User: The target is a bacterial protein, Halobacterial output domain-containing protein, possibly just one domain of it.

Target sequence: MPFRIEADFPLESDWLPPDAFTQVYVSATEAIDVALEGVEDPAFQEVRVVDAETGVVVWRSTDEAD

Starting nanobody: QVQLVESGGGLVQAGDSLRLSCAASGRTEGVLRDGWFRQALGKEREFVAVIVVSTGITYYTDSVKGRFTISRDNAKNTVYLQMNSLKPEDTAVYYCARKERGPGGTSRRGDWTTYWGQGTQVTVSS

Co-folded model of the target and the binder:
Amino acid sequence: MPFRIEADFPLESDWLPPDAFTQVYVSATEAIDVALEGVEDPAFQEVRVVDAETGVVVWRSTDEAD
Amino acid sequence: QVQLVESGGGLVQAGDSLRLSCAASGRTEGVLRDGWFRQALGKEREFVAVIVVSTGITYYTDSVKGRFTISRDNAKNTVYLQMNSLKPEDTAVYYCARKERGPGGTSRRGDWTTYWGQGTQVTVSS
Repeated sequence: MPFRIEADFPLESDWLPPDAFTQVYVSATEAIDVALEGVEDPAFQEVRVVDAETGVVVWRSTDEAD
Repeated sequence: QVQLVESGGGLVQAGDSLRLSCAASGRTEGVLRDGWFRQALGKEREFVAVIVVSTGITYYTDSVKGRFTISRDNAKNTVYLQMNSLKPEDTAVYYCARKERGPGGTSRRGDWTTYWGQGTQVTVSS
């Protein structure tokens, strides 16, 4: 299933190509890893991985407790 | 406390191949990513390739896709960049870089540490 990355703020990283945050991924694990690269503090800056076909959020960075 | 030493740069002809090596030494807190960056004269340093250590997933900048391959040898604590079909536009100083977990193995990105090598020159003549 394709997965996409969502956030309510710009995602950026010097370690990834510019379009890494706007493309879809076959693997949720890969999408999560890319999403985490784009945010400095995932506990406070929510980034999400979404099933692109259904719109369902399958993972949120803020759901992981410190 | 991690030290990175690049090797393998040089002067080559367009179409040639070259393999860069980056040997890592010192105490590690947990490797997150190893990567290669490059800086051409008069330009900003740019991302070339990264390998995510936990998954083995790799990413490349568009201009090198299909030509360059990043890999790791865990036993030697060494990361490689295989560069095939080199073009004059690939001329740059190539830097290896490593992101590591902070003290205590935390996953908070603000606590991560980035280490850089000194760079190795790659020159591709037409």

Advisor: All the structures and binding effects that follow come from computation rather than measurement.

User: Numbering the nanobody sequentially, tell me what A97E with R109W does to affinity for the target.

Advisor: Lowers it, by prediction. Both substitutions are in CDR3, one adding a negative charge and the other removing a positive one, which may suit this acidic target poorly. Neither the starting design nor this candidate docks reliably, so contacts cannot confirm that. The starting design remains the incumbent.

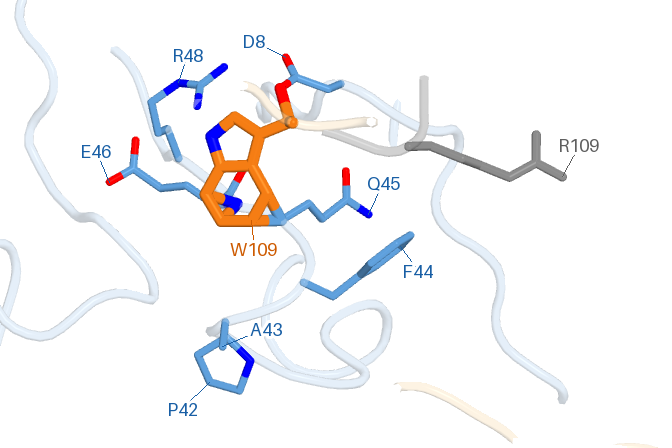
R109W near target Pro42, Phe44 and Glu46, with the old binder laid onto the new pose, the old side chain gray, the new one orange and target residues blue. Dashes in these pictures mark polar contacts in a single prediction; some don't hold up in repeat predictions, and the text doesn't count them.

User: Would the I57R, R98W, K99I variant be a stronger or a weaker candidate for binding the target?

Advisor: Weaker, the prediction suggests. CDR2 gains a positive charge while CDR3 trades basic residues for hydrophobic ones. There is still no dependable pose to explain the result, and the incumbent stays.

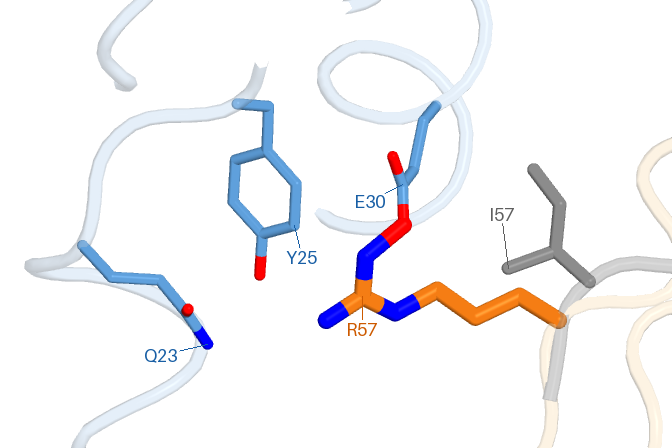
I57R with target Gln23, Tyr25 and Glu30.

User: Does combining Y59F, K99R and R109K reduce the binder's affinity for the target?

Advisor: No, it is predicted to raise it, and a defined pose emerges. In CDR2, Phe59 rests on the target's Leu16, Pro17 and Ala20. In CDR3, Arg99 lies against target Trp15 and forms a salt bridge with Glu37 on a helix. Lys109 also pairs with Glu37, touches Val39 and Glu40, and hydrogen-bonds to the backbone of Glu37 and Val39. A nonpolar ring on a nonpolar patch and positive charges around a carboxylate are plausible gains, though their shares cannot be separated. This becomes the incumbent.

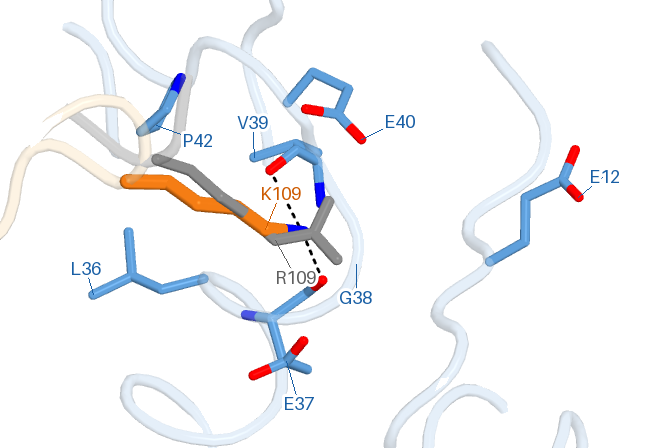
R109K with target Glu37, Val39 and Glu40.

User: Predict the consequence of R33K and G110A for target engagement.

Advisor: Probably stronger engagement. In CDR1, Arg33 touches target Trp15 and pairs with Asp33 and Glu37; lysine keeps the Trp15 and Glu37 interactions but lets go of Asp33. In CDR3, Gly110 grazes target Glu40, whereas alanine has no lasting partner, and the binder's Lys109 also stops resting on Glu40. The contacts don't explain the gain, though alanine might stiffen the loop. Both substitutions carry forward.

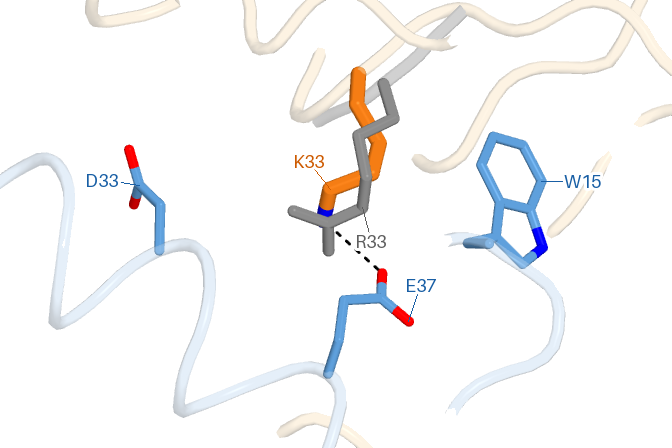
R33K with target Trp15, Asp33 and Glu37.

User: What's the binding outcome of I57V, F59V and R108Y?

Advisor: A large predicted reduction, with no reliable pose left. The incumbent's Ile57 contacts target Tyr25 and Glu30, and its Phe59 spans Leu16, Pro17, Ala20, Tyr25 and Val34. Valines are probably too short to cover that surface. Arg108 in CDR3 only brushes the target's tail, but its replacement could contribute too. The incumbent stands.

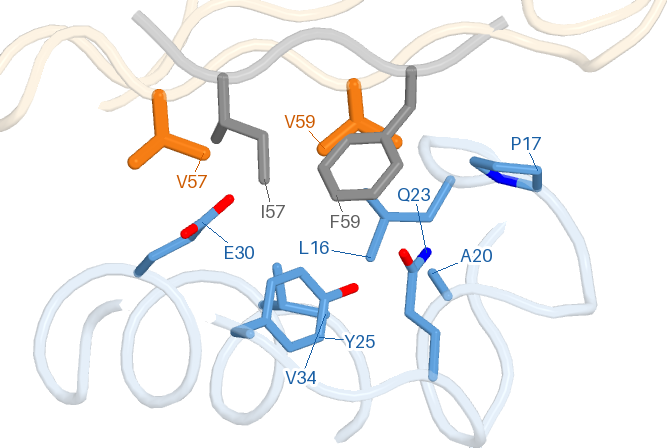
F59V and I57V with target Leu16, Pro17, Tyr25 and Glu30.

User: Does the set S54V, F59Y and S107R help or hurt?

Advisor: Hurts, and badly, in the model. Valine at CDR2 position 54 cannot make serine's hydrogen bond to target Asp33. Tyr59 retains only Leu16 and Val34 of the target patch, and the binder's Val52, Thr55 and Ile57 lose contacts too. In CDR3, Arg107 settles on target Glu64, which serine only skims, and Arg108 pairs with Asp41, apparently without compensating for the loosened CDR2. Nothing is kept.

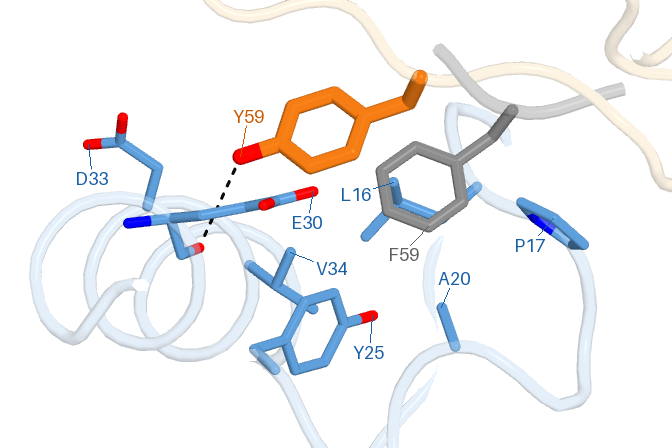
F59Y with target Leu16, Pro17, Ala20 and Val34.

User: Tell me what R98I with R99F does to affinity for the target.

Advisor: Lowers it sharply, by prediction, and the pose becomes uncertain. The binder's Arg98 hardly reaches target Trp15, but Arg99 both lies against it and pairs with Glu37. Phenylalanine could meet a tryptophan but offers a carboxylate no charge, making position 99 the likelier cause. The incumbent holds.

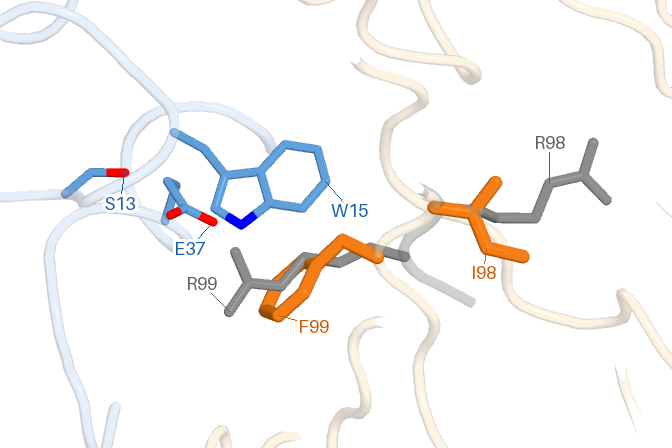
R99F and R98I with target Ser13, Trp15 and Glu37.

User: Would the F59Y, S107F, K109R variant be a stronger or a weaker candidate?

Advisor: Much weaker, it seems. Tyr59 hydrogen-bonds to target Tyr25 but gives up Val34. Phe107 finds target Thr29 and Ile32, Arg109 shifts the backbone hydrogen bonds from Glu37 and Val39 to Leu36 and Glu37, and the binder's Arg101 pairs with Asp33. Meanwhile, binder Phe47 leaves target Leu16, and Val52 and Ser54 leave Asp33. The new contacts appear to cost a better fit, and the incumbent stays.

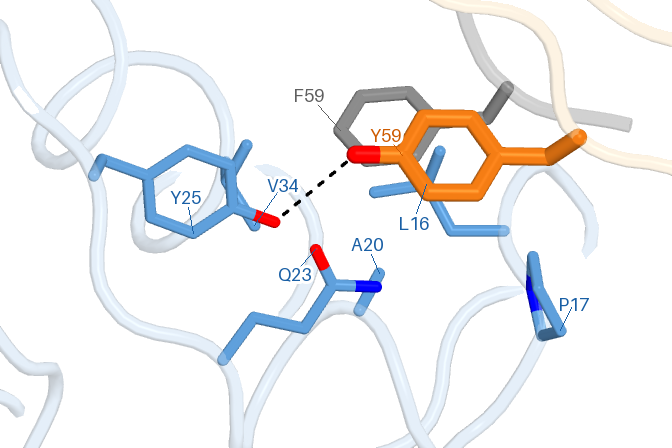
F59Y with target Leu16, Ala20, Tyr25 and Val34.

User: Does combining I57Y, F59I and R98W reduce the binder's affinity?

Advisor: Yes, it is expected to reduce it. Tyr57 keeps isoleucine's target partners, Tyr25 and Glu30, and Trp98 stays as peripheral as arginine. Ile59, however, reaches only Leu16 and Pro17, and the binder's Ser54 loses its hydrogen bond. Poorer coverage under CDR2 may outweigh new CDR3 contacts with target Glu40 and Asp41. These substitutions are dropped.

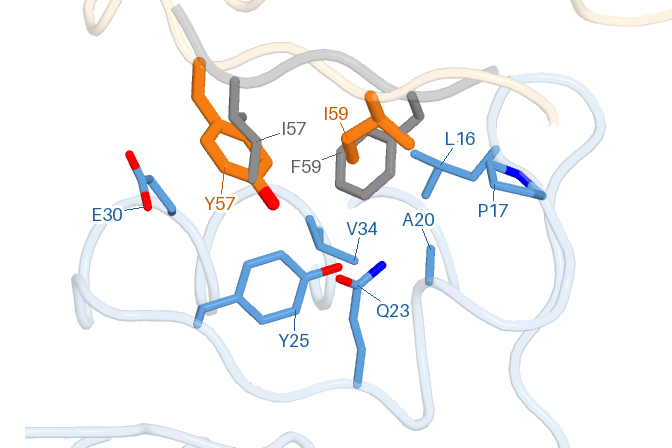
F59I and I57Y with target Leu16, Pro17, Tyr25 and Glu30.

User: Predict the consequence of F59Y, R99Q and K109R for target engagement.

Advisor: Probably far weaker engagement, with no trustworthy pose. Positions 59 and 109 revert to their starting residues, while glutamine at 99 cannot form arginine's salt bridge with target Glu37. The nonpolar patch and the acidic site are disturbed together, so the blame cannot be divided. The incumbent remains.

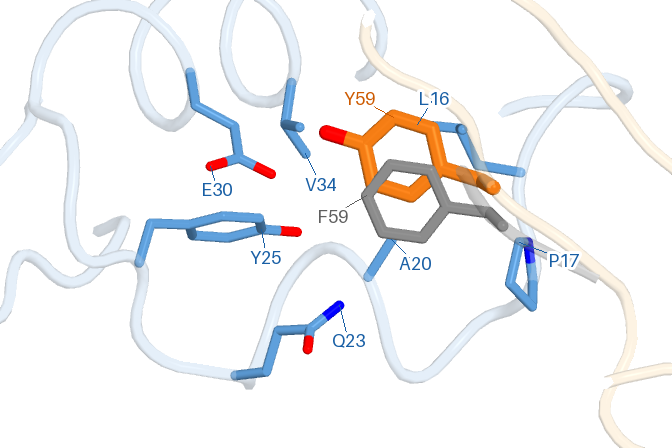
F59Y with target Leu16, Pro17, Tyr25 and Val34.

User: What's the binding outcome of K33Y, S54F and R99K?

Advisor: A steep computed reduction. The binder's Tyr33 adds contact with target Leu16 and a hydrogen bond to the Asp33 backbone, but forfeits lysine's salt bridge with Glu37. Phe54 leans on target Glu30 instead of bonding to Asp33. Lys99 still touches Trp15 and pairs with Glu37, though it nestles less against that glutamate. Extra aromatic surface seems a poor exchange for these polar interactions, and the incumbent stays.

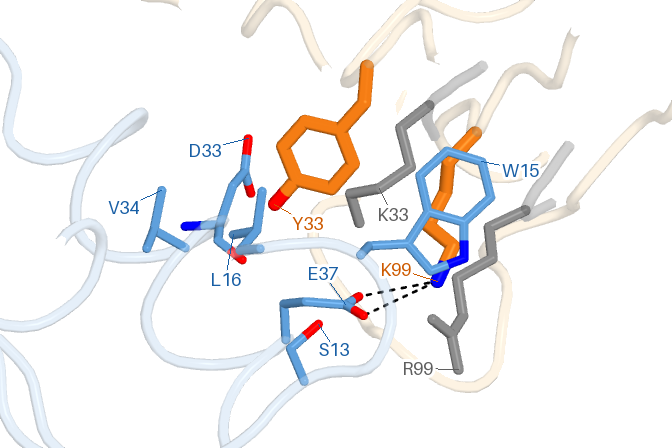
K33Y and R99K with target Trp15, Leu16, Asp33 and Glu37.

User: Does the set V52T, R98F and R99P help or hurt?

Advisor: Hurts greatly, by prediction, leaving no settled pose. Threonine makes CDR2 position 52 more polar where valine touches target Asp33, and position 98 is marginal to the interface. Proline at 99 removes the long, charged side chain serving target Trp15 and Glu37 and may distort CDR3, so it is the main suspect. None is adopted.

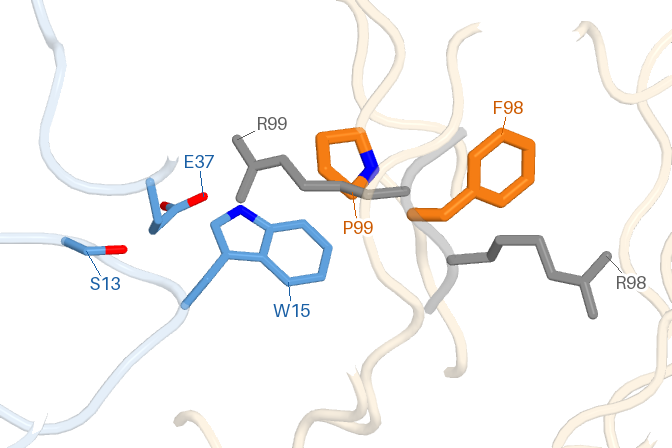
R99P and R98F with target Ser13, Trp15 and Glu37.

User: Tell me what V50I, T55Y and R98E do to affinity for the target.

Advisor: They lower it substantially in the model. In CDR2, Ile50 touches target Trp15 as valine does, and Tyr55 extends threonine's contact with Thr29 and Glu30 to Asp33. Yet the binder's Ser54 loses its hydrogen bond to Asp33, and Phe47 leaves Trp15. Tyrosine may crowd its neighbor, and Glu98, although barely in contact, reverses a charge near an acidic target. The incumbent stands.

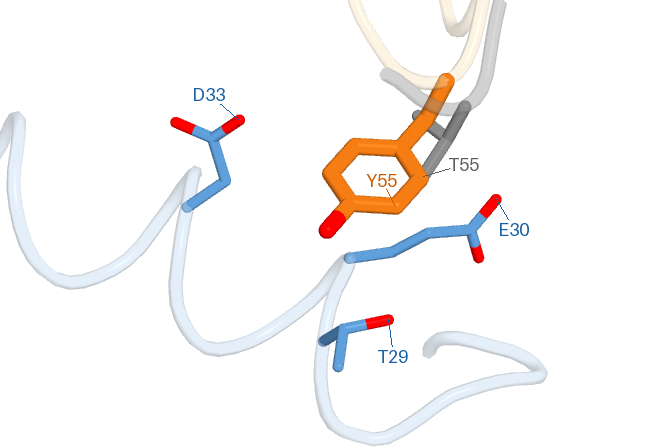
T55Y with target Thr29, Glu30 and Asp33.

User: Would the T55N, R99K variant be a stronger or a weaker candidate?

Advisor: Far weaker, it seems, with no dependable pose. Asparagine lacks the methyl group of Thr55, which sits against target Thr29 and Glu30. Lysine keeps the charge at 99 but lacks arginine's flat guanidinium, which may fit better between target Trp15 and Glu37. Either change could matter, and neither is kept.

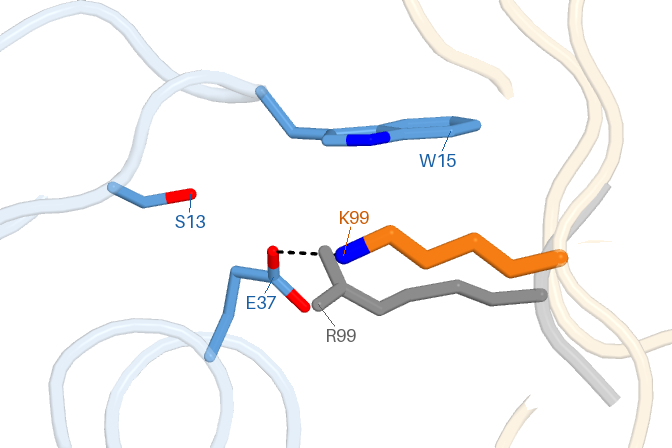
R99K with target Ser13, Trp15 and Glu37.

User: Does F59H with S107G reduce the binder's affinity?

Advisor: Yes, the predicted reduction is large. His59 touches target Leu16 and Glu30 but abandons the rest of phenylalanine's patch, and Gly107 loses serine's faint contacts. The binder's Lys33 gains a salt bridge with target Asp33, while Val52 and Ser54 disengage from it. A smaller, more polar ring probably suits this patch poorly. The incumbent holds.

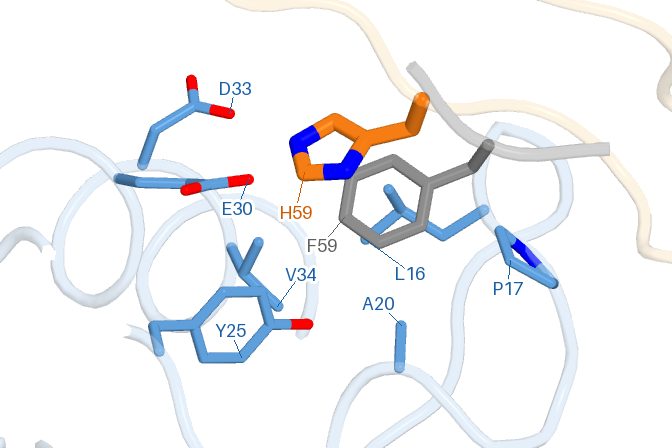
F59H with target Leu16, Pro17, Tyr25 and Glu30.

User: Predict the consequence of I57Y, W112M and T114I for target engagement.

Advisor: Probably much weaker engagement, and the pose is no longer reliable. Tyr57 keeps its target contacts in an earlier candidate, which casts some suspicion on CDR3. There, methionine replaces the broad Trp112 ring resting on target Leu36, and isoleucine replaces Thr114 at the edge of Trp15. No single cause is isolated, and the incumbent stays.

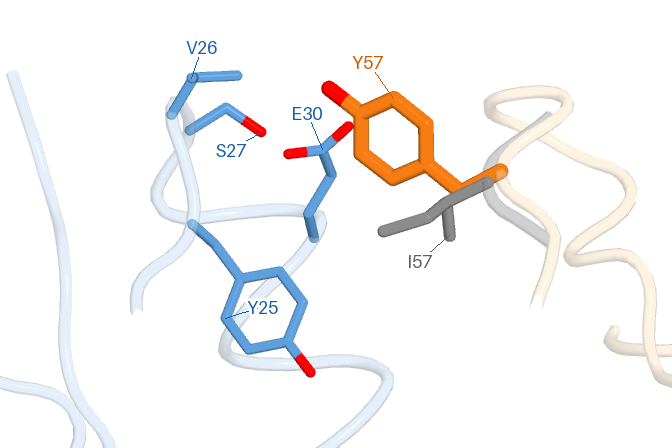
I57Y near target Tyr25 and Glu30, with the variant laid onto the earlier design's pose.

User: What's the binding outcome of K33Q and F59L?

Advisor: A predicted reduction. Gln33 still touches target Trp15, but offers Glu37 a neutral hydrogen bond in place of a salt bridge. Leu59 retains only Pro17 of the patch. The binder's Thr55 gains a hydrogen bond to target Asp33, while Trp112 leaves Leu36. Both the charge and the ring appear to be missed, and the incumbent remains.

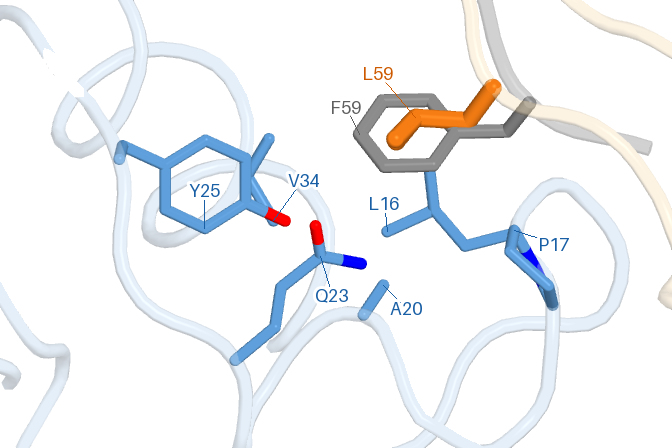
F59L with target Leu16, Pro17, Tyr25 and Val34.

User: Does the set I57L, R108N and T114N help or hurt?

Advisor: Helps, according to the prediction. Leu57 preserves the contacts with target Tyr25 and Glu30. Asn108 rests on Pro42, whereas arginine only brushes Glu64 and Ala65, and Asn114 meets Trp15 more fully than threonine. A snugger CDR3 may outweigh the costs: binder Val50 leaves Trp15, Lys109 loses its bond to the Val39 backbone, and Asp62 approaches the like-charged target Asp19. All three substitutions carry forward, with none individually credited.

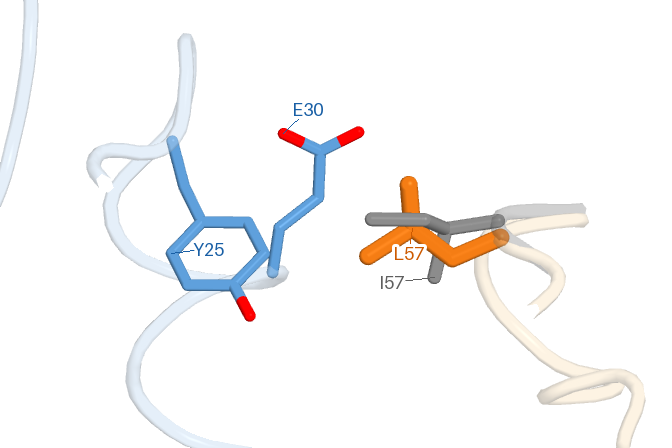
I57L with target Tyr25 and Glu30.

User: Which design is best overall?

Advisor: That last candidate, predicted to bind far better than the start and with a confidently modelled interface. It carries R33K, I57L, Y59F, K99R, R108N, R109K, G110A and T114N.

Final sequence: QVQLVESGGGLVQAGDSLRLSCAASGRTEGVLKDGWFRQALGKEREFVAVIVVSTGLTFYTDSVKGRFTISRDNAKNTVYLQMNSLKPEDTAVYYCARRERGPGGTSNKADWTNYWGQGTQVTVSS

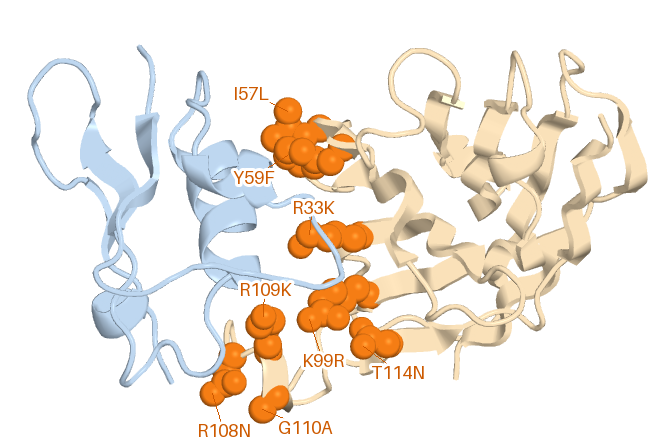
The whole final complex, with the target pale blue, the binder pale orange and side chains that differ from the start as orange spheres.

User: What does this target want from a binder?

Advisor: The predictions favor nonpolar coverage beside well-placed positive charges, though substitutions come in groups, so each preference is an inference.

The binder's Phe59 covers target Leu16, Pro17, Ala20, Tyr25 and Val34, with Leu57 alongside. Framework Phe37 and Phe47, together with Ala97 and Asn114, surround target Trp15. Binder Lys33 and Arg99 touch that tryptophan while pairing with Glu37, and Lys109 bonds to the Glu37 backbone and pairs with Glu40. Around the edges, a small hydroxyl side chain at 54 serves target Asp33, Trp112 rests on Leu36, Asn108 meets Pro42, and framework Lys65 pairs with Asp19.

The predictions disfavor candidates with smaller or more polar residues at 59, neutral ones at 33, anything tried in place of Arg99, or bulky rings at 54 and 55. They favor preserving this central fit over adding contacts that displace it.